# A nanobody at the strands and loops of a HutD family protein

The starting design is a nanobody with no reliably predicted position on its target, a HutD family protein from Cohaesibacter. All structures and binding outcomes here come from computation, not measurement.

Target: MREGAQSASAWHSEELSMKLLSAAGHRCMPWKNGKGETVEIAISPEGAALSEFDWRLSMASVTEPGPFSPFPGIARVLAIVSGGGLQLILSGREVRVERHGQAIAFSGTEMVTSVPFEGPVRDLNLMVREDRYLAAIERLSGEYEQTLAVAEGITFIVALSSCHVTDENTVYRLDPLDALRLDPGDPQVRLDGSGGRYEILVARIIETSSPMAGLPETN

Starting nanobody: QLQLVESGGGLVQAGGSLRLSCTASGFSFGMGWFRQGPGKEREFVASINNLTGSTYYADSVKGRFTISRDNAKNTLYLQMNSLKSEDTAVYYCAAARSLGGLNAGEEDIYNYWGKGTRVTVSS

Computed backbone of the complex, before any changes:
Amino acid sequence: MREGAQSASAWHSEELSMKLLSAAGHRCMPWKNGKGETVEIAISPEGAALSEFDWRLSMASVTEPGPFSPFPGIARVLAIVSGGGLQLILSGREVRVERHGQAIAFSGTEMVTSVPFEGPVRDLNLMVREDRYLAAIERLSGEYEQTLAVAEGITFIVALSSCHVTDENTVYRLDPLDALRLDPGDPQVRLDGSGGRYEILVARIIETSSPMAGLPETN
Amino acid sequence: QLQLVESGGGLVQAGGSLRLSCTASGFSFGMGWFRQGPGKEREFVASINNLTGSTYYADSVKGRFTISRDNAKNTLYLQMNSLKSEDTAVYYCAAARSLGGLNAGEEDIYNYWGKGTRVTVSS
């Protein structure tokens, strides 16, 4: 059981600030073929079907070569959580996505086949409605405290190693695969390792503004 | 739809400098410059990640060109120094709604494109 500044009982307190999403609480969806699983960290709206979500953050275990399911109208960003990585065959190109490398963005309409290398692979997958949201995943690591600003949109910190995330009021202790959700208006946070080097993936989701706002359009 | 308007192109002597601007109608996670010279395929020049400020450059321009952004004005810049005749091209501003580091030079992930601004470098 992970130890943190918020105990299990304090964990249930409802507030308008950051939310800790423990790895044990992620919704697990084993594949019918038994060769992997998808773990849903968060989805909007809560409980949405895969055909109707606005955005979805998940992790998948990939043990064998195979195609990705298409998601029309969805933008996707993918980064490696564990294992060596994935060789992706995207429409007309190949890309090697590695454990210590950066994320790749692609359209959910692309024909994508993946080939895992160097052991079992887990990836982080962020999907958003492409006409309404922007998405990014960045890998961040360090040995010293760093500040992460909470700007526009929703931010998820996904721990790849043990770390602390601290705002002015609370210290959150994250173990590997825990996530922390930060919403617009939340204070900036400080990141540090539990006595050493830490690594996280930062996923950001920003709702697009109206196309008519502030600029002339063809009328 | 995100609109991109380039400006700042023109005629310049070899060894000279020029600054291109691109004004965007909205936010994007990644912006960059591509160029197409006479008889050539369009090629990557430089890009910037608006989340981290990280910049990426094609080898042919590294050390001579600098990409930057003014977030308050939603404007992307390309400072081009030590210009050579092979820099002659139409320069295009591009934006990507979703960006990873692996996408920096990848033309197909850029969803929005300006109409381009011509740069001519005379010897």
């Amino acid at each position: 059981m992970r130890e943190g500044a918020q105990s299990a009982s304090a964990w249930h307190s409802e507030e308008l600030s950051m939310k800790l999403l423990s790895a044990a609480g992620h919704r697990c969806m084993p594949w019918k073929n038994g060769k992997g699983e998808t773990v849903e960290i968060a989805i909007s709206p809560e409980g949405a079907a895969l055909s109707e979500f606005d955005w979805r953050l998940s992790m998948a275990s990939v043990t064998e070569p195979g195609p990705f399911s298409p998601f029309p109208g969805i933008a996707r960003v993918l980064a490696i959580v564990s294992g060596g990585g994935l060789q992706l065959i995207l429409s007309g190109r190949e890309v090697r996505v590695e454990r210590h490398g950066q994320a790749i963005a692609f359209s959910g309409t692309e024909m994508v086949t993946s080939v895992p290398f160097e052991g079992p692979v887990r990836d982080l997958n962020l999907m958003v409605r492409e006409d309404r949201y922007l998405a990014a995943i960045e890998r961040l690591s360090g040995e010293y405290e760093q500040t992460l600003a909470v700007a526009e949109g929703i931010t998820f910190i996904v721990a790849l190693s043990s770390c602390h995330v601290t705002d002015e009021n609370t210290v959150y202790r994250l173990d590997p695969l825990d996530a922390l959700r930060l919403d617009p208006g939340d204070p900036q946070v400080r990141l540090d390792g539990s006595g050493g080097r830490y690594e996280i993936l930062v996923a950001r989701i920003i709702e697009t503004s109206s196309p008519m706002a502030g600029l002339p359009e063809t009328n | 739809q995100l609109q991109l308007v380039e400006s700042g192109g023109g005629l310049v002597q070899a060894g000279g400098s020029l600054r291109l601007s691109c004004t965007a109608s909205g936010f994007s996670f990644g912006m960059g410059w591509f160029r197409q010279g006479p008889g050539k395929e369009r090629e990557f020049v430089a890009s910037i990640n608006n989340l981290t400020g990280s910049t990426y450059y094609a080898d042919s321009v590294k050390g001579r060109f600098t990409i930057s952004r003014d977030n308050a004005k939603n404007t992307l810049y390309l400072q081009m120094n030590s210009l050579k005749s092979e820099d002659t091209a139409v320069y295009y501003c591009a934006a990507a709604r979703s960006l990873g580091g692996l996408n920096a030079g990848e033309e197909d992930i850029y969803n929005y494109w300006g109409k381009g601004t011509r740069v001519t470098v005379s010897s």

Numbering runs sequentially along each chain, without an antibody scheme. Every swap is made in the binder's recognition loops (CDR1 to CDR3), and each variant is compared with the template, the best design so far.

## CDR3 and CDR2

The first variant swaps S to R at position 98 and G to S at position 100, neither of which has defined contacts. Predicted affinity decreases. The binder still lacks a dependable pose, so contacts cannot explain why.

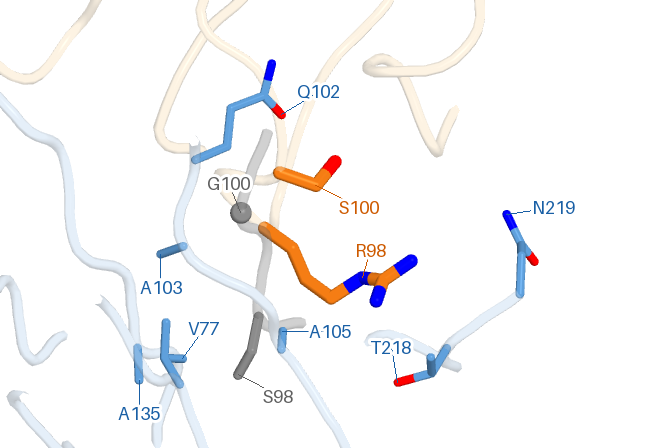
Swaps at 98 and 100 near target V77, A103 and A135, with old side chains gray, new ones orange and target residues blue. In every panel, a dashed line is a polar contact in that particular model; some don't hold up in repeat predictions, and the text doesn't count them.

Again from the unplaced start, a variant swaps T to S at position 52 and S to I at position 98. Predicted affinity increases greatly, making this the template. Binder S52 hydrogen-bonds to target E138, while I98 rests against target A75, A105, L134 and A135. Covering that nonpolar patch may anchor CDR3, although either swap could be responsible.

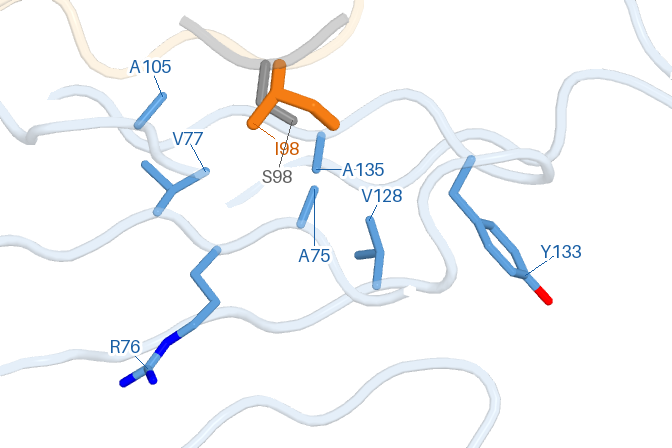
S to I at position 98, among target A75, V77, A105 and A135.

Binder L51 lies against target E138 and R204. With L to F at position 51, predicted affinity is essentially unchanged, and leucine stays. The ring meets target A151 and R204, apparently trading one adequate fit for another.

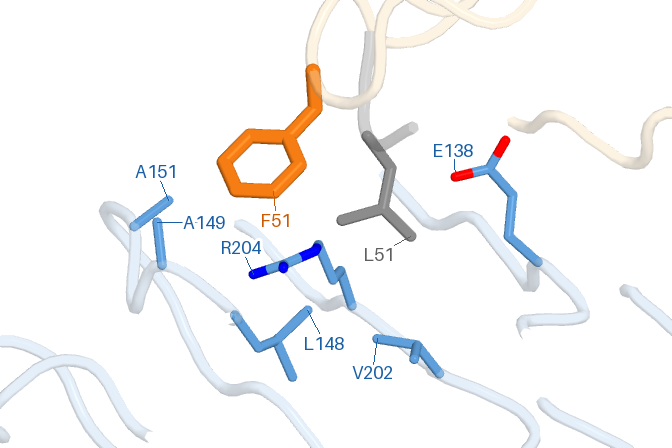
L to F at position 51, beside target E138, A151 and R204.

## Position 100 and the neighboring loops

L to H at position 51 alters the same contact, here alongside G to L at position 100. Binder G100 only grazes target V77, A103, I104, A105 and I137. Predicted affinity decreases sharply, and no convincing pose remains. Leucine may crowd the space around glycine, or the more polar histidine may pack poorly.

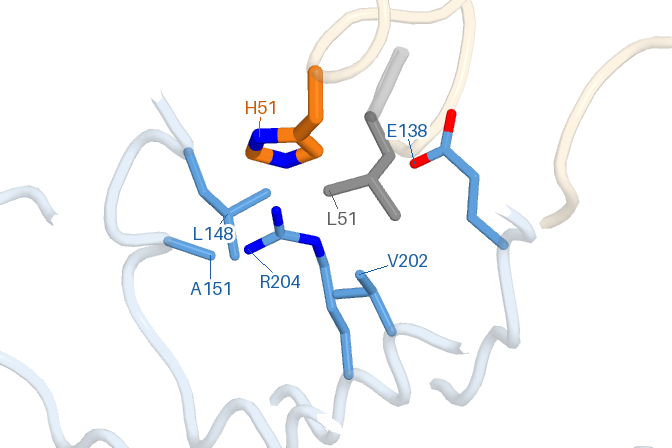
L to H at position 51, near target E138, A151 and R204.

The next variant swaps S to R at position 52, the hydrogen-bond partner of target E138, and G to I at the lightly touching position 100. A large decrease in predicted affinity follows. The binder sits differently: R52 forms a salt bridge with target E138, but I100 finds no lasting contact. The charge pair seemingly cannot compensate for the disturbed fit.

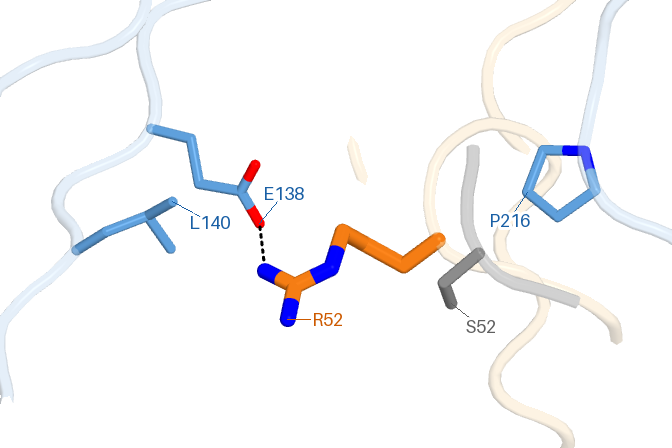
S to R at position 52, near target E138 and L140, with the old binder laid onto the new pose.

Binder F27 leans on target L134 and I206. When F to V at position 27 joins G to T at position 100, predicted affinity decreases steeply. V27 merely brushes target E152 and M212. T100 packs against target A103 and I104, but binder R97 loses its hydrogen bonds to the backbone of target E130 and Y133, and I98 leaves target A75. A side chain at 100 may lever CDR3 out of place, though the missing ring could also matter.

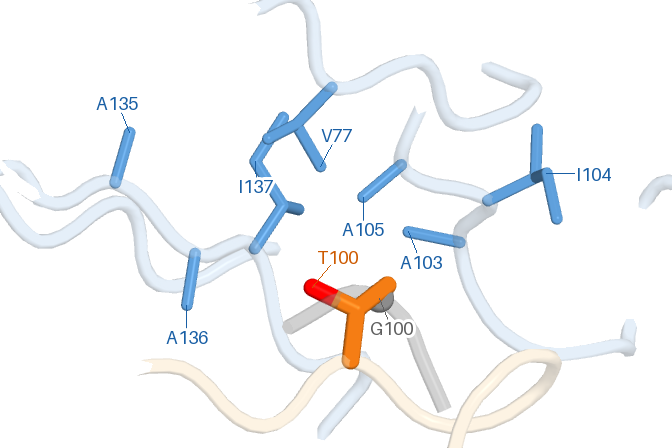
G to T at position 100, beside target A103, I104 and A105.

The same two contact sites next receive F to W at position 27 and G to E at position 100. Predicted affinity decreases greatly, and the binder's placement becomes uncertain. Tryptophan may be too bulky, and glutamate would bring a charge into largely nonpolar surroundings.

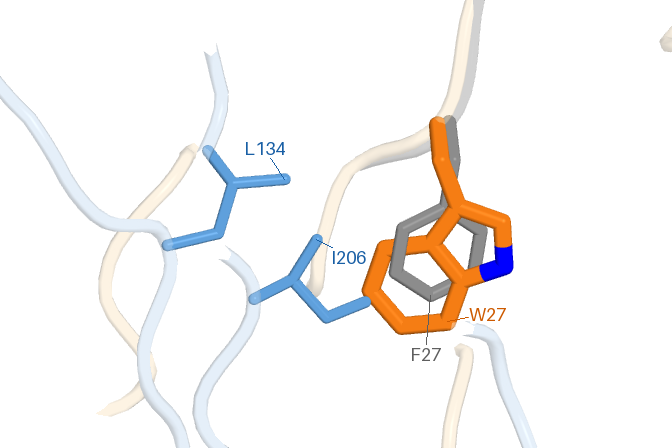
F to W at position 27, by target L134 and I206, with the variant laid onto the earlier pose.

## CDR3 and CDR1 along the target's strands

Binder I98 touches target A75, A105, L134 and A135. Swapping I to T at position 98 increases predicted affinity, and the template now carries S52 and T98. Threonine retains contact with target A75 and A135. The contacts alone do not explain the gain, but a smaller branched side chain may let the neighboring backbone settle better.

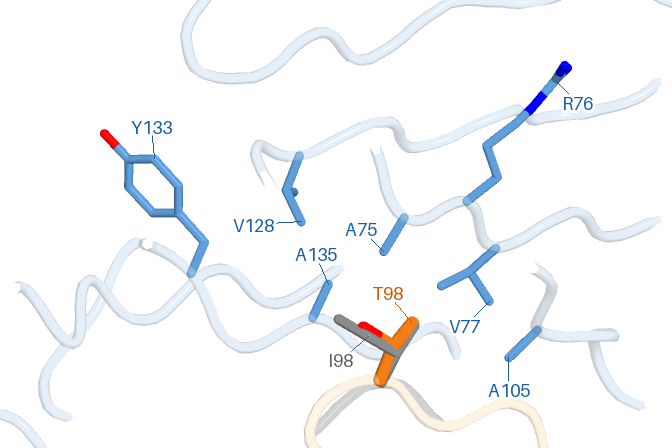
I to T at position 98, among target A75, A105 and A135.

Another variant swaps L to P at position 102 and E to R at position 106. Binder L102 nestles against target V95, V97 and I104 and shares a backbone hydrogen bond with A103, while binder E106 forms a salt bridge with target R93. Predicted affinity decreases sharply, leaving no trustworthy pose. Either swap could be at fault: proline has no backbone NH to donate, and arginine would face another positive charge.

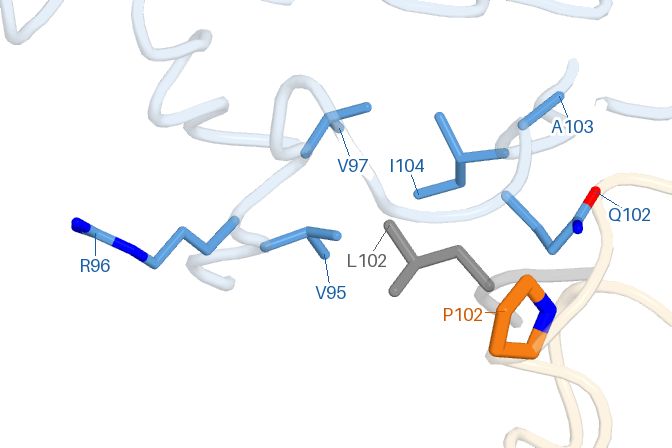
L to P at position 102, near target V95, V97, A103 and I104.

Binder S28 skims target L134, and G100 remains in light contact around target A103 to A105. With S to Y at position 28 and G to M at position 100, there is a large decrease in predicted affinity. The binder cannot be placed reliably, perhaps because one or both sites lack room.

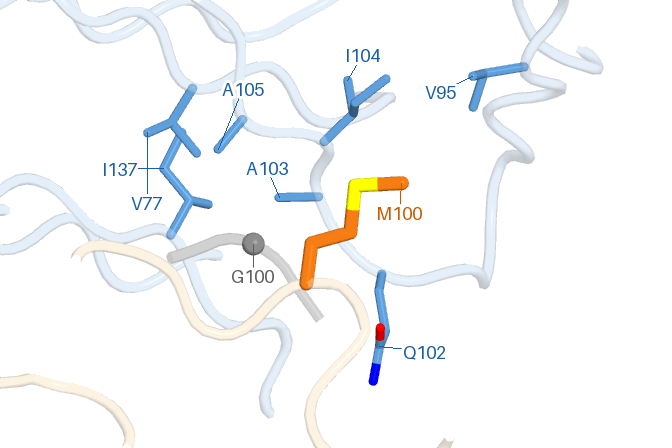
G to M at position 100, among target V77, A103, I104 and I137.

Next come F to E at position 29 and T to F at position 98. Binder F29 spans target L134, A135, A136, R204 and I206, while T98 sits on target A75 and A135. Predicted affinity decreases greatly, with no clear pose. Glutamate probably forfeits the ring's broad packing, and phenylalanine may overfill the site at 98.

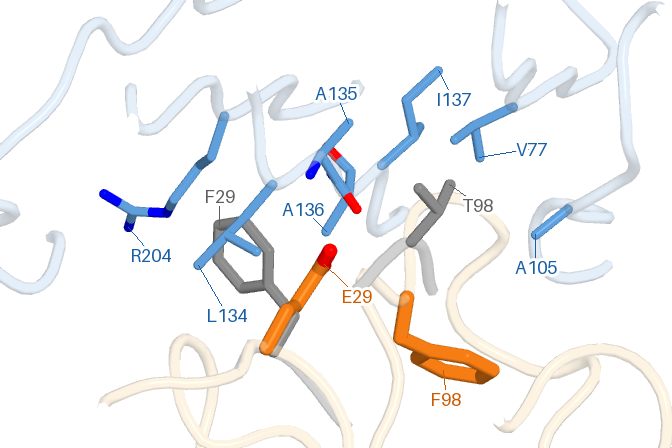
Swaps at 98 and 29 near target A105, L134, A135 and R204, with the variant laid onto the earlier pose.

L to F at position 99 is paired with L to Q at position 102. Binder L99 makes backbone hydrogen bonds with target A135 and I137, and L102 lies on target V95, V97 and I104. Predicted affinity increases, and both swaps enter the template. F99 keeps the bond to target A135. Binder Q102 retains target A103 and I104 as partners and adds a hydrogen bond to the backbone of target R96. Elsewhere, binder L51 reaches target A149, and T98 reaches target V77. Glutamine's amide plausibly suits the exposed backbone, but the swaps' contributions are not separated.

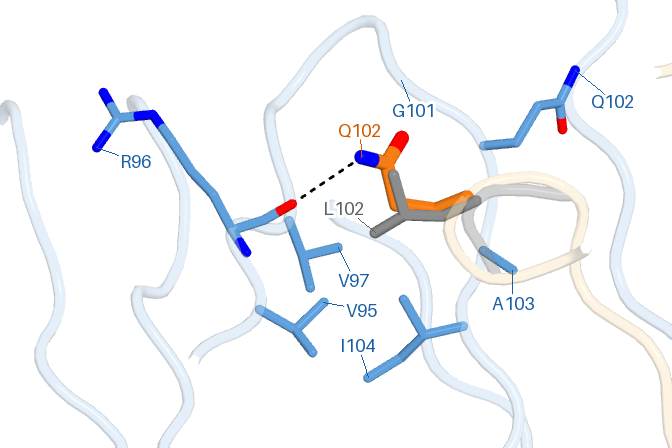
L to Q at position 102, beside target R96, A103 and I104.

Binder R97 hydrogen-bonds to the backbone of target E130, Y133 and A135 and lies against L134. Swapping R to I at position 97, with G to E at the lightly touching position 100, decreases predicted affinity severely. No settled pose emerges. Isoleucine cannot reproduce arginine's side-chain hydrogen bonds, and glutamate may again fit poorly.

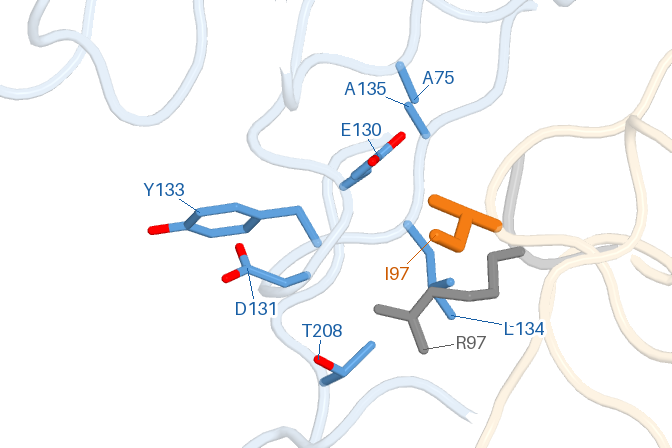
R to I at position 97, near target E130, Y133 and L134.

A further variant swaps F to A at position 29, removing the ring over target L134 to A136, R204 and I206, and T to I at position 98, which now touches target A75, V77, A105 and A135. Predicted affinity decreases. A29 scarcely reaches target L134 and A135, I98 meets target A75, A105 and F106, and binder L51 loses target A149. Lost aromatic packing probably contributes, though isoleucine also trails threonine in the earlier single swap.

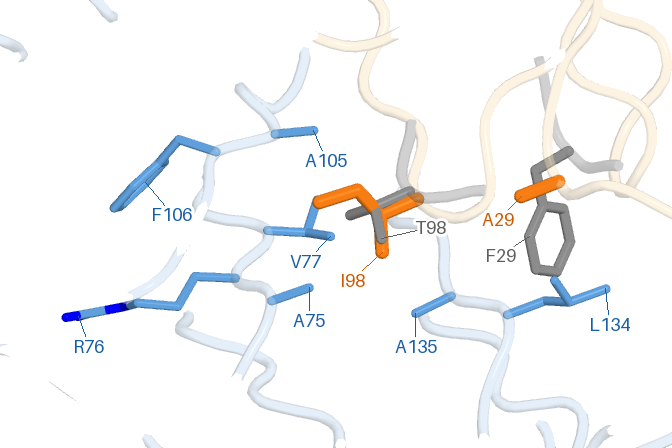
Swaps at 98 and 29, near target A75, F106, L134 and A135.

## The backbone contacts of CDR3

Binder Q102 engages target R96, A103 and I104, whereas D108 only brushes target R93. With Q to A at position 102 and D to G at position 108, predicted affinity holds about level, and the template is kept. A102 loses the bond to target R96 but preserves the other contacts, and G108 has no consistent partner. This suggests that glutamine's extra hydrogen bond is dispensable.

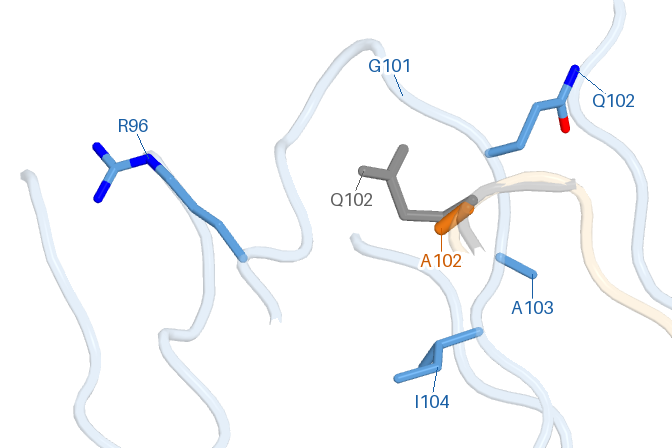
Q to A at position 102, beside target R96, A103 and I104.

R to I at position 97 now accompanies F to M at position 99. Both old residues pair with the backbone of target A135, and arginine also bonds to target E130 and Y133. Predicted affinity decreases greatly. I97 packs against target A75, E130 and L134, both A135 bonds persist, and M99 adds a backbone bond to target I137, while binder L51 loses target A149. Losing arginine's hydrogen bonds is a likely cause, though methionine may share responsibility.

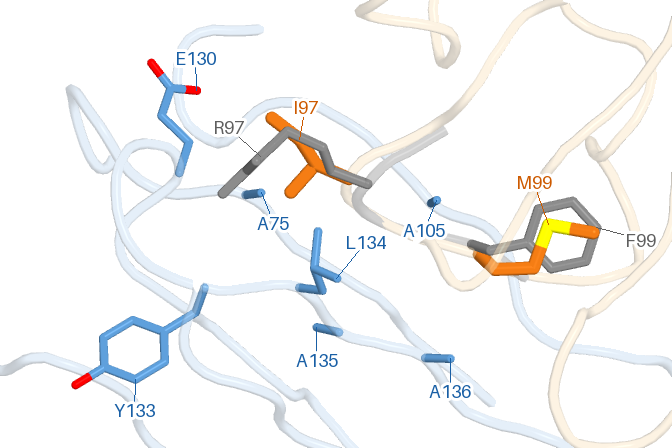
Swaps at 97 and 99, near target E130, Y133, L134 and A135.

## The whole interface

The best design carries S52, T98, F99 and Q102, with a confidently modelled interface and far higher predicted affinity than the start.

Final nanobody: QLQLVESGGGLVQAGGSLRLSCTASGFSFGMGWFRQGPGKEREFVASINNLSGSTYYADSVKGRFTISRDNAKNTLYLQMNSLKSEDTAVYYCAAARTFGGQNAGEEDIYNYWGKGTRVTVSS

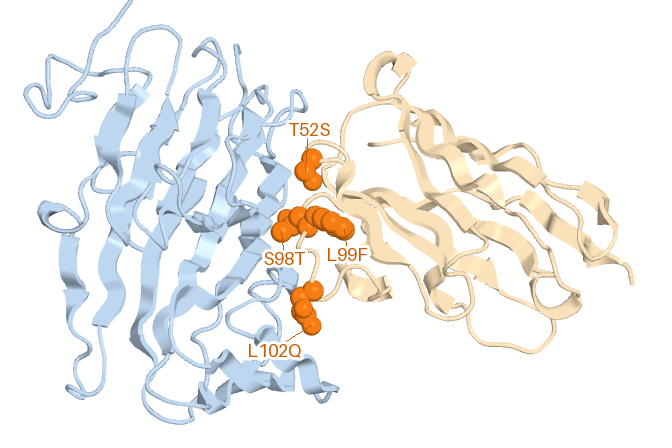
The final complex, with the target pale blue, the binder pale orange and side chains that differ from the start as orange spheres.

The predictions favor a CDR3 that lies backbone to backbone with the target: binder 97 and 99 pair with target A135, and binder 101 and 102 with target A103. They favor arginine at 97 for further backbone bonds, compact threonine at 98 and glycine at 100. Phenylalanine at 99 works alongside glutamine at 102, where alanine also appears tolerable.

Around this core, the preferred binder has aromatic F27 and F29 over target L134 and I206, leucine or phenylalanine at 51 against target R204, and serines at 52 and 54 bonding to target E138. Binder N103 bonds to the backbone of target A105, and acidic E106 pairs with target R93.

The predictions argue against replacing G100, stripping the CDR1 rings, losing R97, placing bulky residues at 98, or combining proline at 102 with a positive charge at 106. These cautions all rest on paired swaps. The most consistent concerns position 100, where every variant with a side chain has lower predicted affinity.